Nanobody swaps against a nuclear transport factor 2 family protein

An aspartate sits among the hydrophobic side chains of a helix at the centre of this binding site, with an exposed strand edge nearby. The target is a nuclear transport factor 2 family protein from Halobacteria, and the binder is a nanobody. All structures and outcomes here are computed predictions, and no binding has been measured.

Target sequence: MERDLVDVVWDALHERVGDDLRTVVQYDASSSAVKFRPDVRERYDLDERQQILDDAIVQQLSFSDQGSVFKTGDLKSFVRVFDEAWVLTWREPSNVKAGFLVSIQRDGEIATMEDVEYCIQYLDEEIEPRL

Starting nanobody: EVQLVESGGGLVQPGGSLRLSCAASGFAISDGLSSWVRQAPGKGLEWIGHINSSGRTYYNPSLKSLVTISRDNSKNTLYLQMNSLRAEDTATYYCAKIIPVGEDEYLELYEFYWGQGTTVTVSS

The two are predicted to dock like this:
Amino acid sequence: MERDLVDVVWDALHERVGDDLRTVVQYDASSSAVKFRPDVRERYDLDERQQILDDAIVQQLSFSDQGSVFKTGDLKSFVRVFDEAWVLTWREPSNVKAGFLVSIQRDGEIATMEDVEYCIQYLDEEIEPRL
Amino acid sequence: EVQLVESGGGLVQPGGSLRLSCAASGFAISDGLSSWVRQAPGKGLEWIGHINSSGRTYYNPSLKSLVTISRDNSKNTLYLQMNSLRAEDTATYYCAKIIPVGEDEYLELYEFYWGQGTTVTVSS
Repeated sequence: MERDLVDVVWDALHERVGDDLRTVVQYDASSSAVKFRPDVRERYDLDERQQILDDAIVQQLSFSDQGSVFKTGDLKSFVRVFDEAWVLTWREPSNVKAGFLVSIQRDGEIATMEDVEYCIQYLDEEIEPRL
Repeated sequence: EVQLVESGGGLVQPGGSLRLSCAASGFAISDGLSSWVRQAPGKGLEWIGHINSSGRTYYNPSLKSLVTISRDNSKNTLYLQMNSLRAEDTATYYCAKIIPVGEDEYLELYEFYWGQGTTVTVSS
């Protein structure tokens, strides 16, 4: 796992949405690198942060592909919408066991759903070729 | 050096019970979060539940009444007790482990380990 991609993605997304950026996770089947906004990290103890990773990785790998039912092509990414956050899951096209998870403040001052779509496009266009 | 080895699978009749084991080596099973996941033939992975470092358990709501996760720190072993088994519980069962391995500023690094799986067949 090259940690520099998490930092690259963090810096690019932070430039877009500022302090509304909460978390960036890069994962594959054997490892992850996670960067938190400081206050988000402090909200959870170590067990809770590991549980977040378990949910993001193990449960995401279990998630069924809803896109094939609609005949609209392969599922690329999905966004869970919570009261306070959008949680984007971006799956690596060639390796379904790998990808990114991005958490963005929904009740903040800056970010909108347009910015979440920007994040998907950024990962598709700038990060996927580097994988 | 780090290994997870599942055992205890086999053929069981509907309504039966089975306890799966996951023996850990190279680390203490009480360090970090441990999970059970299963994969039925031709299906995707299904999360069963996990046990955290403090011993607190969390379960897939659809399976909660049928399963219990526990561990024995003296044997360095994770367990999955399954009751009232049905044909739909036929699957390969895996244990998985998250281990924190580093920290730099607000960047946290983790390694994941998976066992080879043990197969449970529920058939009359």

Residues are numbered sequentially along each chain, without an antibody numbering scheme. The central aspartate is the target's Asp54, and the binder's CDR1 and CDR2 loops and framework meet its helix. The long CDR3 loop pairs with the target's backbone from Ser30 to Phe36. Every swap is in the binder, and each mutant is built on and compared with the reference, the best design so far.

1. Problem: How does Tyr110Leu rate as a modification to binding? Solution: Very harmful, most likely. In the reference, CDR3's Tyr110 pairs with the backbone of target Ser32 and rests against Val34 and Leu53. Leucine may fill that space between strand and helix poorly, but the mutant cannot be placed reliably on the target, so its contacts are unknown.

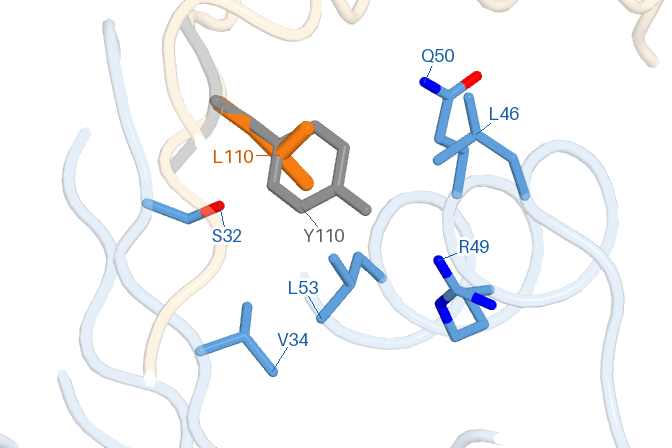
Tyr110Leu, with the old side chain in gray, the new one in orange and target residues, including Ser32, Val34 and Leu53, in blue. Throughout, dashed lines are the polar contacts of just the one model drawn; the text counts only contacts that most of the models share.

2. Problem: Would Ile98Arg with Tyr110Ser make the binder better? Solution: Probably not; it looks worse. In CDR3, Ser110 keeps the backbone pairing but loses tyrosine's contact with target Val34 and Leu53. Arg98 forms a salt bridge to target Asp54, which isoleucine simply lay against, while the binder's Ser35 and His50 lose their hydrogen bonds to that aspartate. Either swap could be responsible.

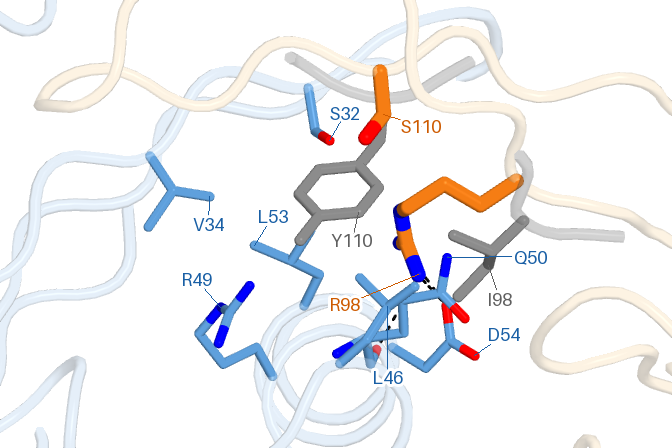
Ile98Arg and Tyr110Ser beside target Val34, Gln50, Leu53 and Asp54.

3. Problem: Would dropping Tyr58Ser with Leu107Tyr from the panel mean missing a better binder? Solution: No, it is predicted to bind about the same. Shortening CDR2's Tyr58 removes most of its contact with target Gln51. In CDR3, Tyr107 gives up leucine's contact with target Val6 but hydrogen-bonds to Asp7 and Lys35. Gains and losses may cancel, or both swaps may matter little. Neither is kept.

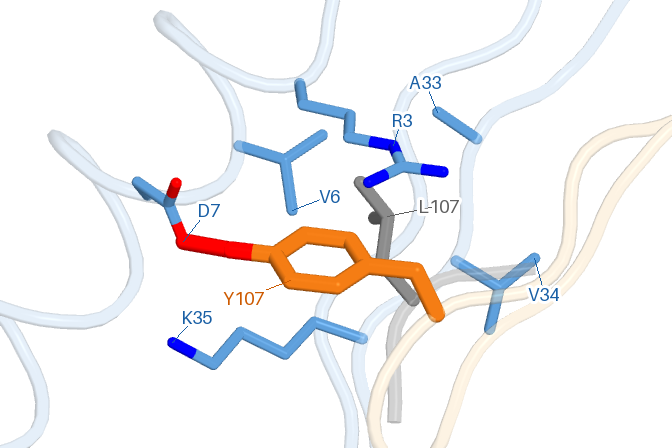
Leu107Tyr with target Arg3, Val6, Asp7 and Lys35.

4. Problem: How would you characterise the impact of Asn52Val on the bound state? Solution: The modelled bound state is stabilised, and this mutant becomes the reference. In CDR2, asparagine lies against target Asp47, whereas valine meets Gln51 as well. The binder's His50 gains a hydrogen bond to that glutamine, although its Ser53 loses one to Asp47. A compact, branched side chain seems to fit this stretch of helix.

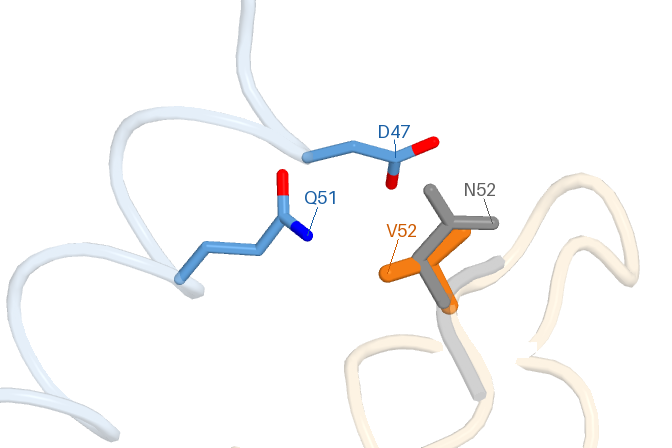
Asn52Val next to target Asp47 and Gln51.

5. Problem: Can I order Leu33Ser with Phe112Arg without worrying about losing binding? Solution: No, binding is expected to drop. In CDR1, Ser33 loses leucine's packing against target Gln50, Gln51 and Asp54. In CDR3, Arg112 keeps much of phenylalanine's footprint and adds a salt bridge to Asp54, while the binder's His50 loses its hydrogen bond there. Lost packing and a disturbed polar network are both plausible causes.

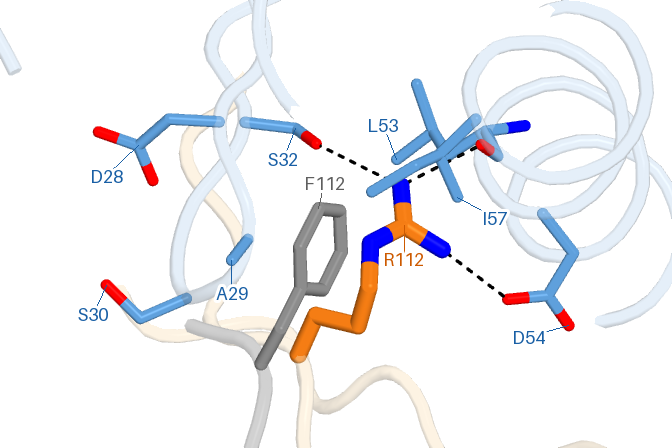
Phe112Arg among target Ser30, Ser32, Asp54 and Ile57.

6. Problem: If we introduced Ser54Tyr, should we expect the binder to improve? Solution: No, expect a decline. The binder's Ser54, in CDR2, only grazes target Asp47. Tyrosine lies against that aspartate, and the binder's Ser53 regains its hydrogen bond to it. These added contacts do not explain the decline.

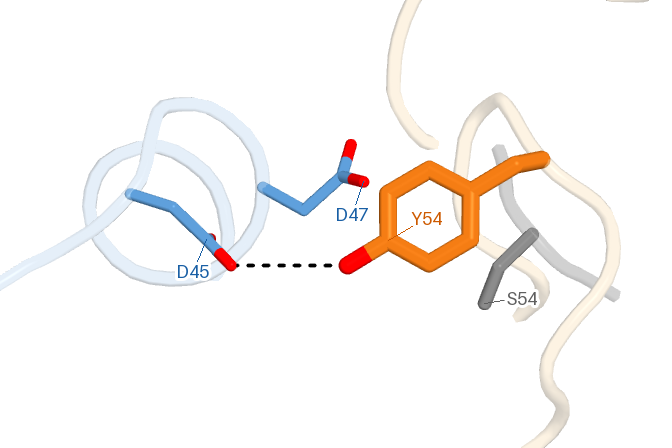
Ser54Tyr near target Asp45 and Asp47.

7. Problem: How does Glu108Thr rate as a change to binding? Solution: Very harmful, according to the prediction. CDR3's Glu108 forms salt bridges with target Arg41 and Arg49 and leans on Phe36. Threonine retains only the backbone pairing with target Val34. Nearby CDR3 residues pick up contacts with Arg41, but these apparently cannot replace a carboxylate that reaches both arginines.

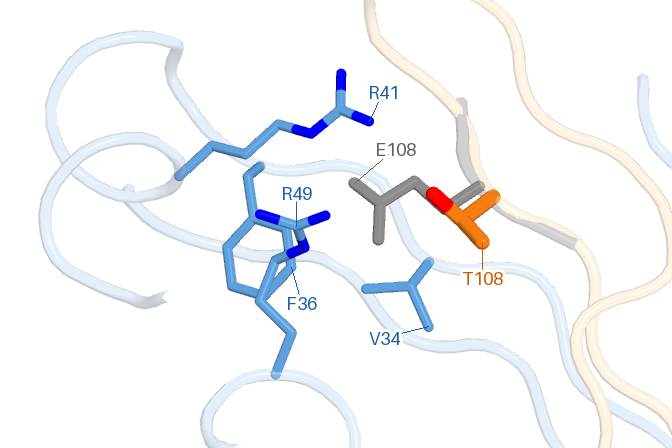
Glu108Thr with target Val34, Phe36, Arg41 and Arg49.

8. Problem: Would Glu111Thr make the binder better? Solution: Probably not; it looks unchanged. Glutamate and threonine alike merely brush target Ser30 and Ser31, so this CDR3 side chain seems to contribute little to the interface. The reference keeps Glu111.

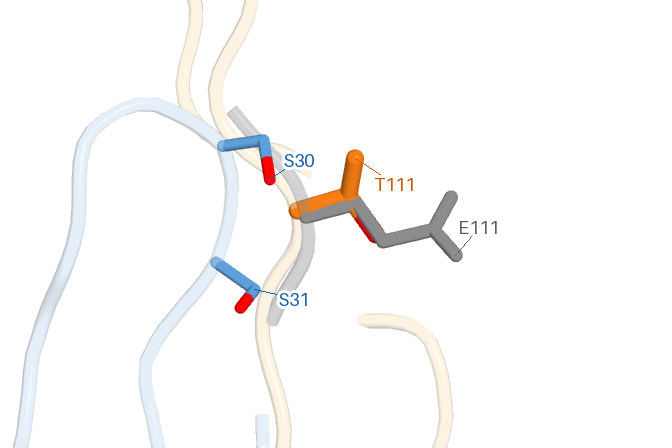
Glu111Thr beside target Ser30 and Ser31.

9. Problem: If I drop Val52Lys from the panel, will I miss a better binder? Solution: No, drop it; predicted binding declines. Lysine still touches target Asp47, without forming a salt bridge, and loses valine's contact with Gln51. The binder's His50 also loses its hydrogen bonds to target Gln51 and Asp54. Fit appears to count for more here than an opposite charge.

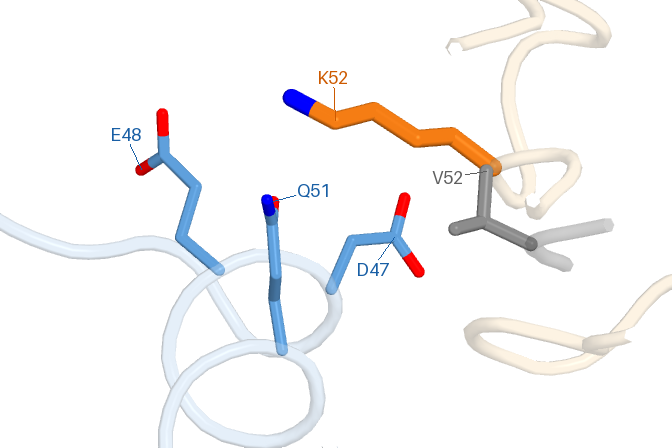
Val52Lys near target Asp47, Glu48 and Gln51.

10. Problem: What is the impact of Phe112Leu on the bound state? Solution: The bound state is predicted to be stabilised, and the swap joins Val52 in the reference. Leucine preserves the backbone bond to target Ser30 and the packing against Ser30, Ser31 and Ile57, while shedding the ring's contacts with Ala29 and Ser32. A smaller hydrophobe may sit more comfortably, though the contacts alone do not account for the gain.

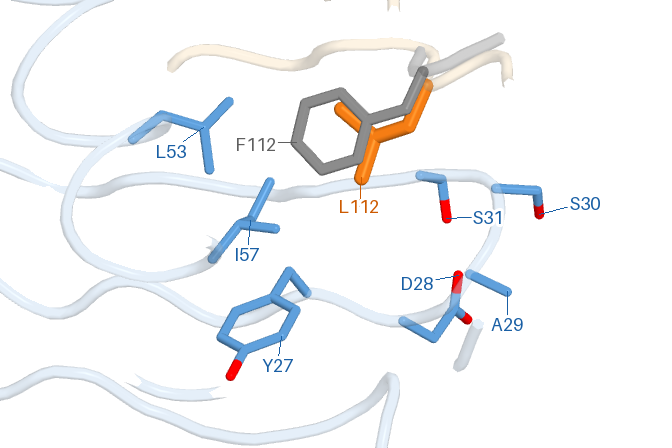
Phe112Leu among target Ala29, Ser30, Ser31 and Ile57.

11. Problem: Can I order His50Ser without risking a loss of binding? Solution: No, modelled binding drops. CDR2's His50 hydrogen-bonds to target Gln51 and Asp54, whereas serine reaches only Asp54. The binder's Leu33 also loses its backbone hydrogen bond to target Gln50. Serine is probably too short to span the helix residues that histidine links.

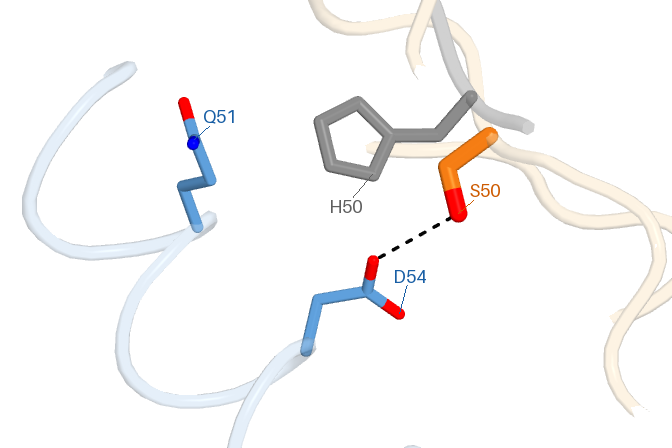
His50Ser facing target Gln51 and Asp54.

12. Problem: If we introduced Tyr110Phe with Leu112Arg, should we expect an improvement? Solution: No, expect a steep decline. Phe110 keeps tyrosine's contacts and adds target Leu46. Arg112 loses leucine's contact with target Ser31 and forms a salt bridge to Asp54, while the binder's Trp114 slips off target Leu61. The missing hydroxyl or the charge beside hydrophobic target Ile57 could be costly, but this mutant cannot separate them.

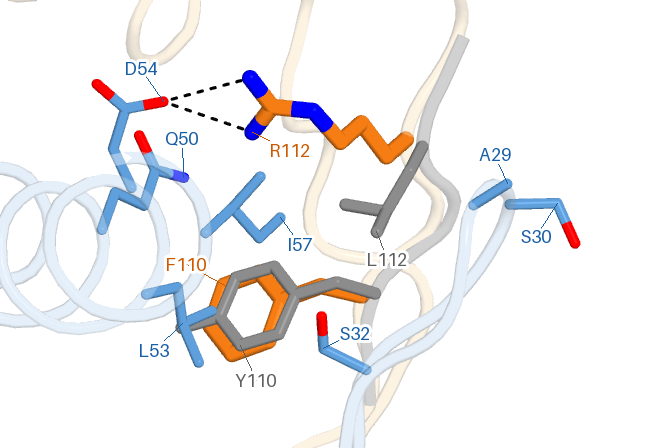
Tyr110Phe and Leu112Arg with target Ser32, Leu53, Asp54 and Ile57.

13. Problem: How would you rate Gly32Leu for its effect on binding? Solution: It is expected to be very harmful. CDR1's Gly32 hardly reaches target Gln50, while leucine presses against Leu46 and Gln50. Elsewhere, the binder's Ile98 loses contact with target Asp54, and a hydrogen bond to target Asp47 shifts from binder Ser54 to Ser53. The added bulk may displace neighbouring loops, or CDR1 may need glycine's backbone freedom.

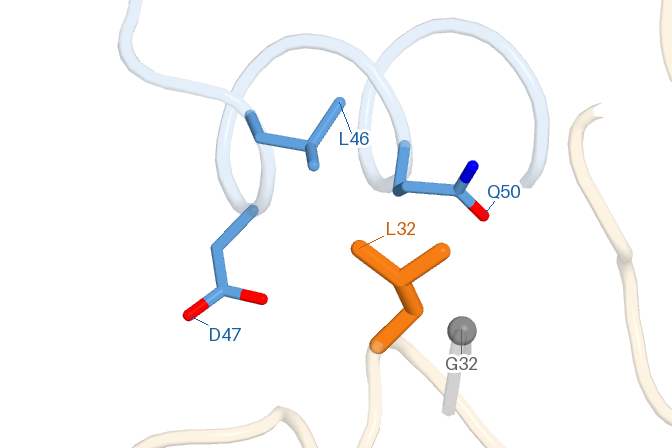
Gly32Leu beside target Leu46, Asp47 and Gln50.

14. Problem: Would Tyr110Gln give a better binder? Solution: Probably not; it looks far worse. Glutamine keeps the backbone pairing with target Ser32, touches Leu53 and hydrogen-bonds to Gln50, but loses tyrosine's contact with Val34. The binder's Tyr106 also loses its backbone bond to target Phe36. A new polar contact seems a poor substitute for tyrosine's reach across strand and helix.

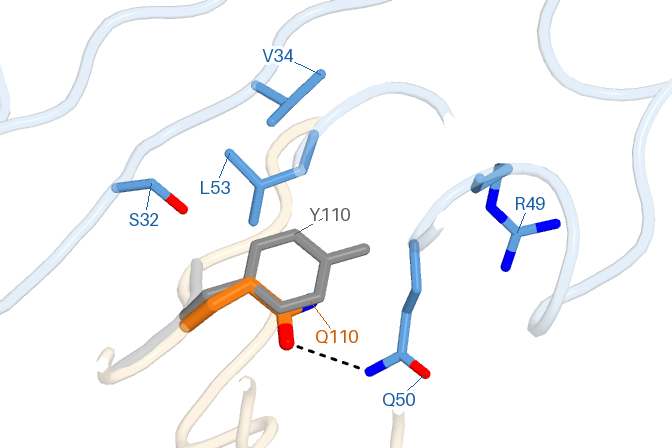
Tyr110Gln with target Ser32, Val34, Gln50 and Leu53.

15. Problem: Would leaving Ser53Thr with Tyr106Asp off the panel mean missing a better binder? Solution: Yes, keep it; it is predicted to bind better, and both swaps enter the reference. CDR2's Thr53 makes the same backbone hydrogen bond to target Asp47 as serine. In CDR3, Asp106 trades tyrosine's backbone bond to target Phe36 and contacts with Pro38 and Arg41 for a salt bridge to Lys35. That attraction may outweigh the like charge of nearby target Asp7, but neither swap can be credited alone.

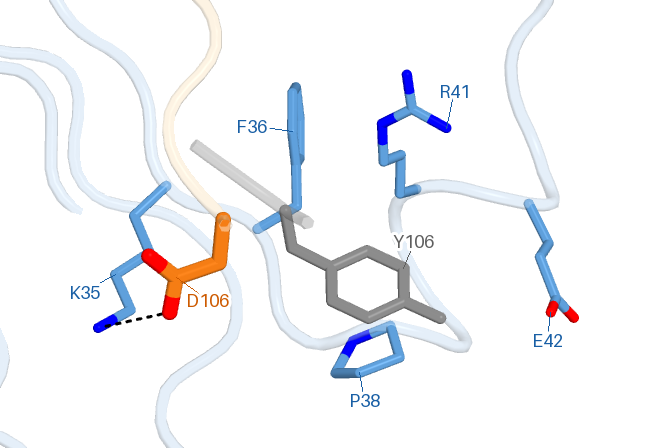
Tyr106Asp near target Lys35, Phe36, Pro38 and Arg41.

The best design overall carries Asn52Val, Ser53Thr, Tyr106Asp and Phe112Leu. It ranks far above the start, and its interface is predicted with confidence.

Final nanobody: EVQLVESGGGLVQPGGSLRLSCAASGFAISDGLSSWVRQAPGKGLEWIGHIVTSGRTYYNPSLKSLVTISRDNSKNTLYLQMNSLRAEDTATYYCAKIIPVGEDEDLELYELYWGQGTTVTVSS

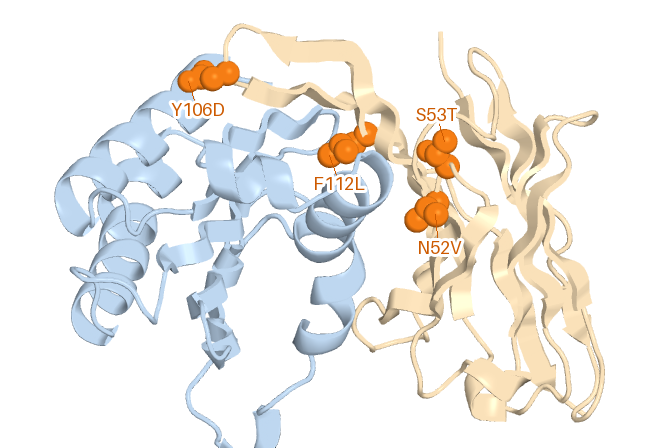
The final complex, with the target in pale blue, the binder in pale orange and the side chains that differ from the start as orange spheres.

Along the target's strand edge, the predictions favor a CDR3 that pairs its backbone through positions 108, 110 and 112 and also supplies suitable side chains. They favor glutamate at 108 for target Arg41 and Arg49, tyrosine at 110 for target Val34 and Leu53, and leucine at 112 for target Ile57. Binder position 111 tolerates threonine, and Asp106 and Thr53 are favored as a pair.

Along the helix, the predictions favor valine at binder position 52 and histidine at 50, which links target Gln51 and Asp54. The best design also keeps its Leu33 and Ile98 packed around that aspartate. The predictions argue against bulk at binder positions 32 and 54, lysine at 52, and replacing Glu108 or Tyr110. Every mutant that pairs an arginine with target Asp54 fares worse, though always alongside another swap, so the favored setting for this aspartate remains hydrogen bonds from neutral side chains with hydrophobic packing around them.